Interviewer: The target is an EF-hand domain-containing protein from jawed vertebrates: MNTTDGTGHLNLQEFKHLWNKIKQWKLVFTRFDTDKSSTISSFEMRNALTEAGFQLNIQLYDIICMRYANEHMELDFDSYISCLVRLEGMFRAFKAFDRDGDGLIKLNVFQWLQLTMYA

The starting minibinder, 66 residues long, is: PSERERERARRLARIILRFAEEAARSPSGEITLSPQEFMQVMIMGEILAESGEVPELFERVARILQ

Folding the sequences together gives this model.
């Protein structure tokens, strides 16, 4: 993350963009956290992610819940923000792999195995 | 590991095997990922890295891809 193409503007612009998104995501969380418990249900989280512009299918929603929701199927604010920041980063990584811009990427078996390992 | 962790590992294994079967059916040996599938794979990898369940999954995937 610290390496760039040698211009500080790209890093600064990326930071400002993410920060503005975080501010918007905080407003969305506050709207759903109507009882002010500082948690939202995983169902409300799905709606928040959709409002943030992420298109979810059931398989992606399931694994997001698996990673970020607690045993009561709720997310606190930190988990909610962590999820959105990670999804934003993953989407940017996807766009970098999608050189043709057709909304799909192709990986050979070793590449996708390496993605699942991450170790 | 707890029963909850075992159930999680079984669900993740099923997802990985689905992708492996797709790769095995592909003439190029490549899989095609949508943004949702890419994010699914990335998050799955993070969960597996924390759980340490990777070796068994590799063996099952290798059987499918041979």
């Amino acid at each position: 993350m610290n390496t760039t193409d040698g211009t500080g503007h790209l890093n600064l612009q990326e930071f400002k963009h993410l920060w503005n998104k975080i501010k918007q995501w905080k407003l969305v969380f506050t709207r759903f956290d109507t009882d002010k418990s500082s948690t939202i249900s995983s169902f409300e989280m799905r709606n928040a992610l959709t409002e943030a512009g992420f298109q979810l299918n059931i398989q992606l929603y399931d694994i997001i819940c698996m990673r970020y929701a607690n045993e009561h199927m709720e997310l606190d604010f930190d988990s909610y923000i962590s999820c959105l920041v990670r999804l934003e980063g993953m989407f940017r990584a996807f766009k970098a792999f999608d050189r043709d811009g057709d909304g799909l990427i192709k990986l050979n078996v070793f590449q996708w195995l390496q993605l699942t390992m991450y170790a | 590991p707890s029963e909850r962790e075992r159930e999680r590992a079984r669900r993740l294994a099923r997802i990985i095997l689905r992708f492996a079967e797709e790769a095995a059916r592909s003439p190029s040996g490549e899989i095609t990922l949508s943004p949702q599938e890419f994010m699914q794979v990335m998050i799955m990898g993070e969960i597996l890295a924390e759980s340490g369940e990777v070796p068994e999954l590799f063996e099952r995937v290798a059987r499918i891809l041979q």

Where do they meet?

Designer: The binder's second helix lies across a largely hydrophobic target surface, including Leu60, Ile63, Met90 and Phe94, bordered by Arg67 and Arg86. Its outer helices flank target Trp112, and a short strand pairs with target Ile105 and Leu107. All structures and outcomes here come from comparing computed models, not from measurement.

Interviewer: Would p.Ile16Leu/p.Phe19Gln/p.Val54Tyr make a stronger or weaker binder?

Designer: Stronger, in prediction, so this becomes the parent, the design to beat. Leu16 keeps target Trp112 and adds Thr116, while Gln19 hydrogen-bonds to the tryptophan, which phenylalanine only rested against. Val54 had no steady contact, but Tyr54 reaches the backbone of target Thr116 and Met117 with hydrogen bonds. Any of the three could contribute.

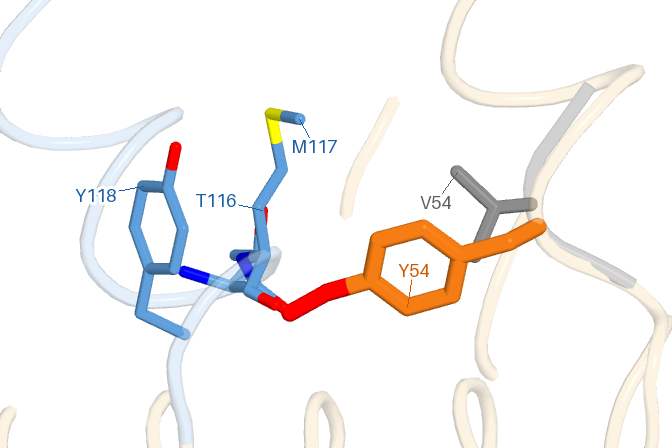
Binder p.Val54Tyr beside target Thr116, Met117 and Tyr118, with the old side chain gray, the new orange and the target blue. In every panel, a dashed line is a polar contact in that particular model; only those that persist from model to model count as bonds in the text.

Interviewer: Should I expect p.Arg4His to leave binding intact, or change it?

Designer: Expect it intact. Neither side chain at this first-helix position holds steady contact with the target, so the parent stays.

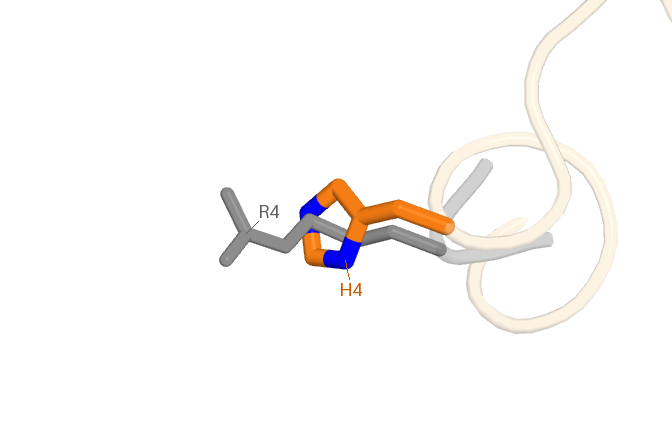
Binder p.Arg4His, with no target residue near enough to draw.

Interviewer: I'm considering ordering p.Leu12Ile/p.Leu33Trp/p.Met44Ile. Does it bind better or worse than the parent?

Designer: Worse; predicted binding drops. Ile12 loses target Ile63, which Ile44 still touches. In the strand, Trp33 reaches target Leu107 and Trp112, but binder Gln19 loses its hold on Trp112. The bulky ring may disturb that neighbourhood.

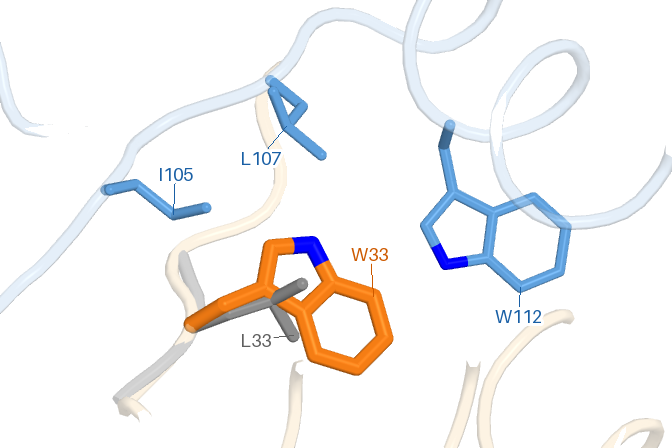
Binder p.Leu33Trp with target Ile105, Leu107 and Trp112.

Interviewer: Categorise p.Gln36Tyr/p.Ile43Met/p.Glu46Lys: affinity-enhancing, reducing or neutral?

Designer: Sharply affinity-reducing, as modelled. The binder has no reliable placement, so new contacts can't be read. In the parent's second helix, Gln36 bonds to the backbone of target Gln55, Ile43 sits against Ile63, Arg67 and Met90, and Glu46 forms salt bridges with Arg67 and Arg86. Lysine facing those arginines is a plausible culprit.

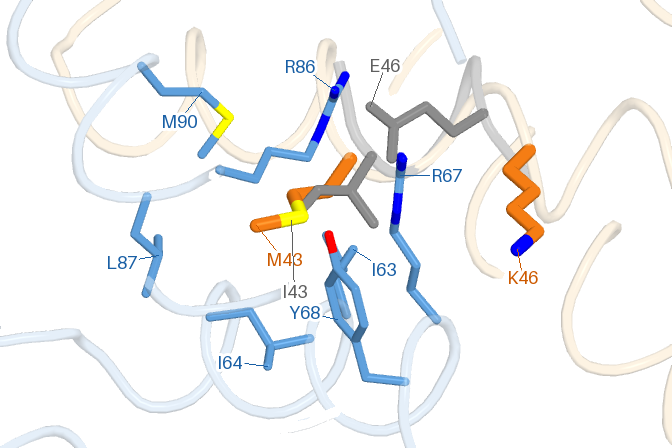
Binder p.Ile43Met/p.Glu46Lys near target Ile63, Arg67, Arg86 and Met90.

Interviewer: Does p.Phe38Leu/p.Gln40Asn/p.Leu65Ile hold the target more firmly than the parent does?

Designer: No, less firmly, the prediction says. Phe38 fills a hydrophobic pocket, and the smaller leucine gives up target Met90, Ala93 and Phe97 while gaining Leu107. Asn40 bonds to the backbone of target Gln59 and Ile65 adds Leu113, so I suspect the underfilled pocket.

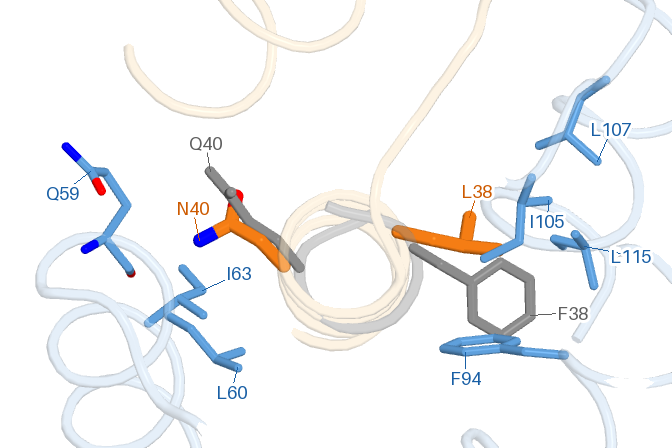
Binder p.Phe38Leu/p.Gln40Asn with target Gln59, Ile63, Phe94 and Ile105.

Interviewer: Characterise the outcome of p.Pro35Asp.

Designer: Essentially unchanged predicted binding. At the start of the second helix, aspartate keeps proline's contact with target Phe94 and adds Phe91, while binder Gln36 loses Leu60. Gains and losses may cancel, and the parent stays.

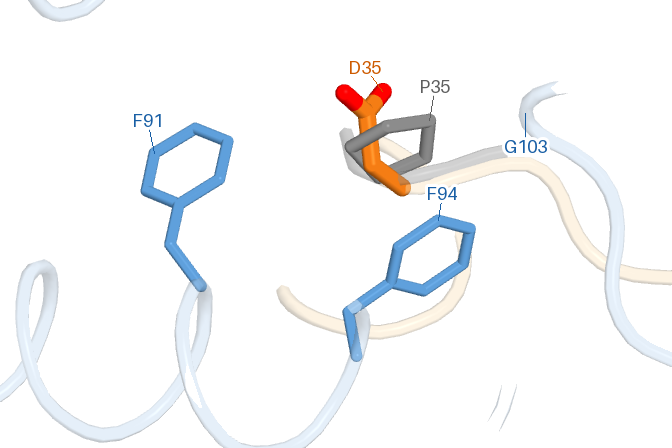
Binder p.Pro35Asp beside target Phe91 and Phe94.

Interviewer: Would you call p.Ala23Met stronger or weaker?

Designer: Stronger, as computed, and it is carried forward. From the first helix, alanine only grazed target Val109; methionine lies against both Val109 and Trp112. Its long, flexible side chain probably fills spare hydrophobic space.

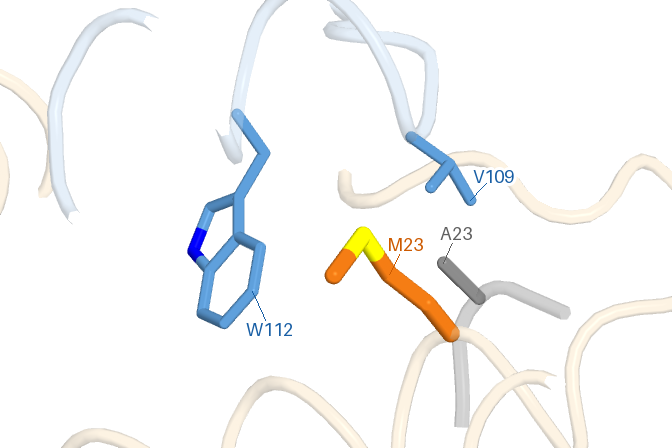
Binder p.Ala23Met with target Val109 and Trp112.

Interviewer: Should p.Ile31Val/p.Pro35Ala/p.Gln36Asn change binding?

Designer: Expect a large change for the worse. Val31 keeps the strand pairing with target Leu107, Ala35 keeps Phe94, and Asn36 still bonds to the Gln55 backbone, adding that of Asn57. Binder Met39 loses target Phe91, but the contacts don't explain so large a fall.

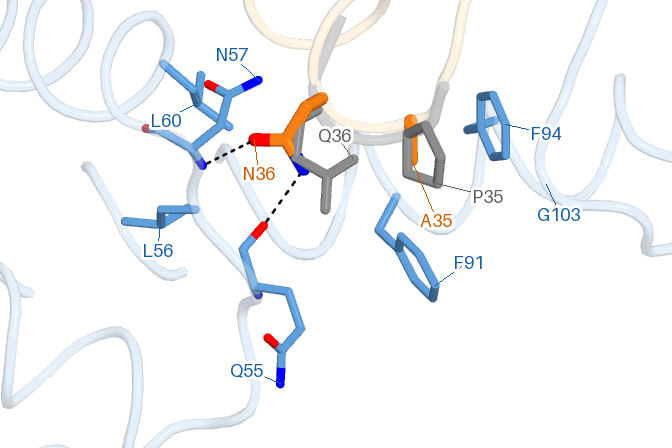
Binder p.Pro35Ala/p.Gln36Asn near target Gln55, Asn57, Leu60 and Phe94.

Interviewer: Would ordering p.Leu48Phe/p.Glu50Arg/p.Val61Ile get me better or worse binding?

Designer: Worse, by prediction. Phe48 finds no steady partner, and Ile61 touches target Trp112 as valine did. Arg50 replaces a salt bridge to target Arg67 with a nearby positive charge, making repulsion the likeliest cause.

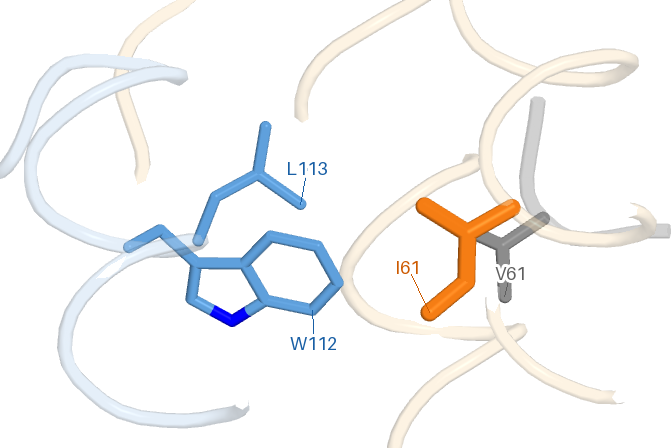
Binder p.Val61Ile beside target Trp112 and Leu113.

Interviewer: How would you categorise p.Gln40Glu/p.Ala49Arg/p.Leu57Phe?

Designer: Affinity-enhancing in the models, making it the new parent. Gln40 touched only target Ile63; Glu40 also hydrogen-bonds to Gln59 and the Leu60 backbone. Ala49 and Leu57 hardly reached the target. Now Arg49 lies along its tail, bonding to the backbone of Thr116 and Met117, and Phe57 rests on Trp112 and Thr116. The credit can't be divided.

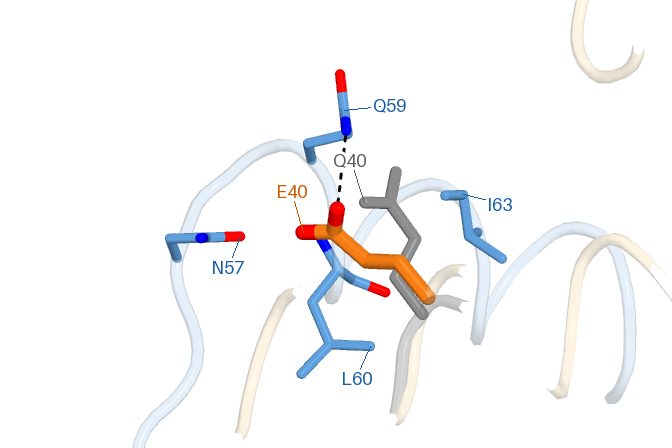
Binder p.Gln40Glu with target Asn57, Gln59, Leu60 and Ile63.

Interviewer: Is the target held more firmly with p.Glu46Ala/p.Arg49Met/p.Leu65Ile?

Designer: No, it is predicted to be held less firmly. Ala46 cannot form salt bridges with the target's arginines, and Met49 keeps target Met117 but loses the backbone hydrogen bonds. Ile65 still touches Val109, so the polar losses look responsible.

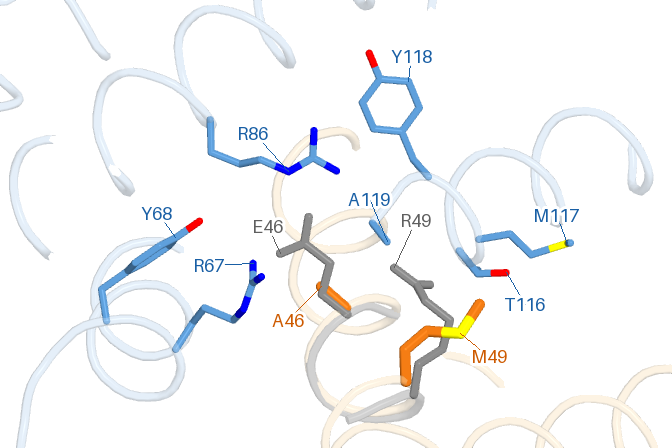
Binder p.Glu46Ala/p.Arg49Met near target Arg67, Arg86, Thr116 and Met117.

Interviewer: And the outcome of p.Glu46Ala alone?

Designer: Impaired binding, as modelled. The salt bridges to target Arg67 and Arg86 disappear, and binder Arg49 loses its bond to Met117. Removing this carboxylate is costly by itself, which supports my suspicion about lysine here.

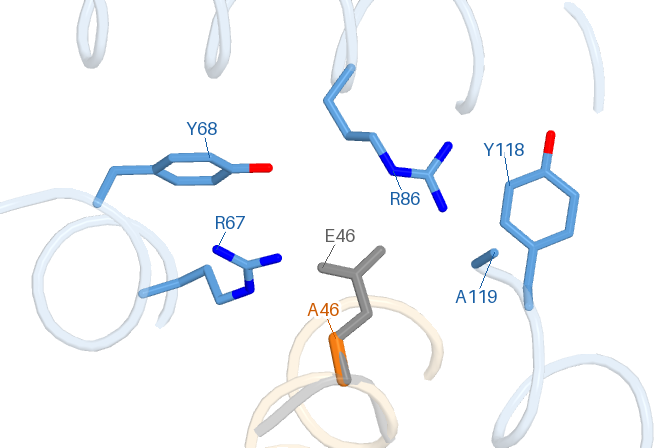
Binder p.Glu46Ala facing target Arg67 and Arg86.

Interviewer: Is p.Glu30Lys/p.Ile31Met/p.Ile43Met stronger or weaker?

Designer: Neither; predicted binding is comparable, and the parent stays. Lys30, in a loop, adds target Asn108, and Met31 preserves the strand pairing, which depends on backbone atoms. Met43 keeps isoleucine's partners and adds target Ile64 and Tyr68, so it probably didn't cause the earlier collapse alone.

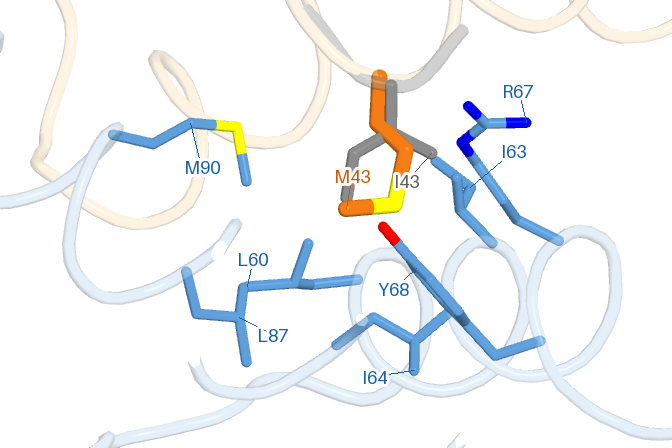
Binder p.Ile43Met among target Ile63, Ile64, Arg67, Tyr68 and Met90.

Interviewer: Should I expect binding to stay intact with p.Ala20Pro/p.Ile43Gln/p.Phe57His?

Designer: No, expect it to be far worse. Pro20 still touches target Trp112, but proline tends to disrupt a helix. Gln43 bonds to target Arg67 yet puts a polar group beside Ile63 and Met90. His57 loses Trp112 and Thr116. Each could hurt.

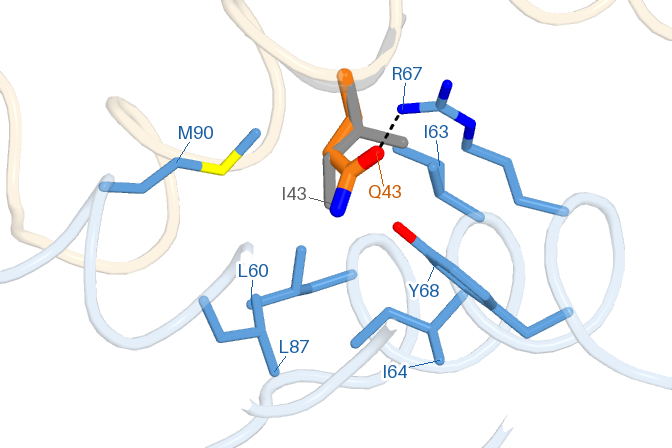
Binder p.Ile43Gln near target Ile63, Arg67 and Met90.

Interviewer: If I order p.Glu40Val/p.Met42Pro/p.Phe57Val, is it better or worse than the parent?

Designer: Worse; computed binding falls. Val40 keeps glutamate's neighbours without its hydrogen bonds. Pro42 loses target Leu115 and may strain the central helix, while Val57 seems too short to reach target Trp112.

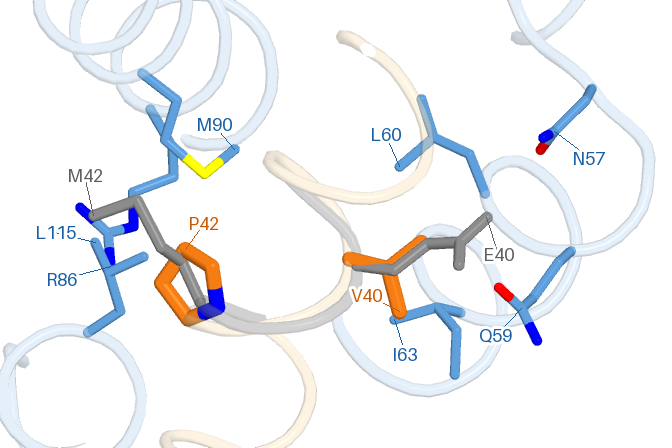
Binder p.Glu40Val/p.Met42Pro with target Gln59, Leu60, Met90 and Leu115.

Interviewer: Which category fits p.Pro35Glu/p.Phe38Tyr/p.Val41Ala?

Designer: Affinity-reducing, by prediction. Glu35 adds target Phe91, as the tolerated aspartate did, and Ala41 keeps Leu115. Tyr38 gains target Met90 but loses Ala93 and Phe97, as leucine did, suggesting that its hydroxyl fits the pocket poorly.

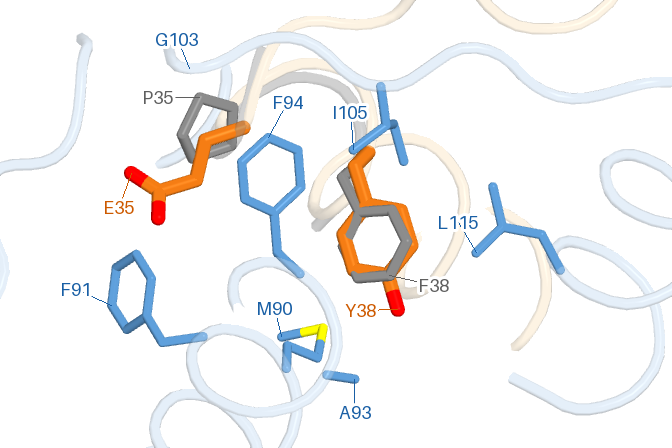
Binder p.Pro35Glu/p.Phe38Tyr near target Met90, Phe91, Ala93 and Phe94.

Interviewer: Does p.Glu46Phe/p.Ile47Ala/p.Arg49Glu give a firmer hold?

Designer: No, a much looser one in the models. Phe46 touches target Arg67 and Arg86 but cannot balance their charge. Ala47 loses Arg67, and Glu49 loses the target's tail, plausibly because it cannot donate hydrogen bonds to backbone carbonyls.

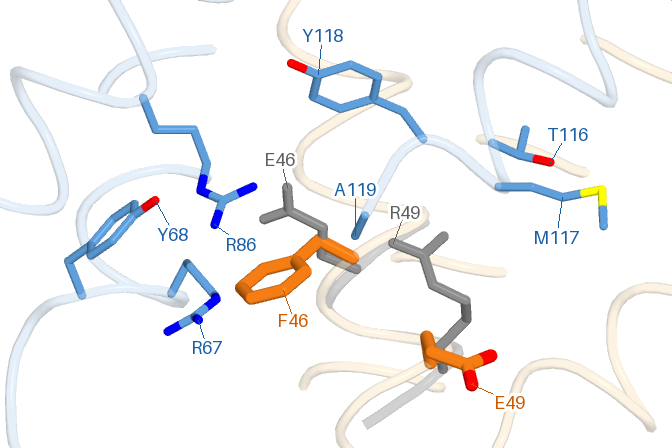
Binder p.Glu46Phe/p.Arg49Glu near target Arg67, Arg86, Thr116 and Met117.

Interviewer: Which design comes out best overall?

Designer: The one carrying p.Ile16Leu/p.Phe19Gln/p.Ala23Met/p.Gln40Glu/p.Ala49Arg/p.Val54Tyr/p.Leu57Phe. It is predicted to bind far better than the start, with a confidently modelled interface: PSERERERARRLARILLRQAEEMARSPSGEITLSPQEFMEVMIMGEILRESGEYPEFFERVARILQ

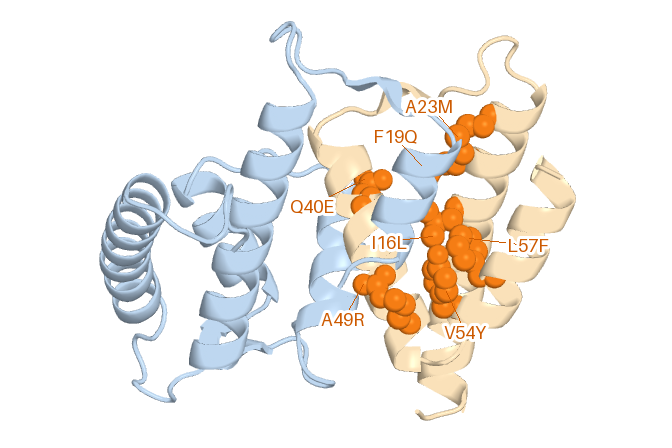
The final complex, with the target pale blue, the binder pale orange and the substituted side chains as orange spheres.

Interviewer: So what does this target want from a binder?

Designer: The predictions favor a hydrophobic centre with well-matched polar edges. On the binder, that means phenylalanine at 38 for the pocket around target Phe94, nonpolar side chains at 39, 42 and 43, and strand pairing through 31 and 33. Around target Trp112, they favor methionine at 23, alongside Leu16, Gln19 and Phe57.

At the edges, they favor acids at binder 46 and 50 facing the target's arginines, Gln36 and Glu40 bonding around target Gln55 to Leu60, and Arg49 and Tyr54 reaching its tail. Only Met23 and Glu46 show their value through single substitutions; the rest is inferred from combinations and contacts.

Avoid losing the acid at 46, placing positive charge opposite target Arg67, putting proline inside the helices, or swapping the phenylalanines at 38 and 57 for smaller or more polar residues.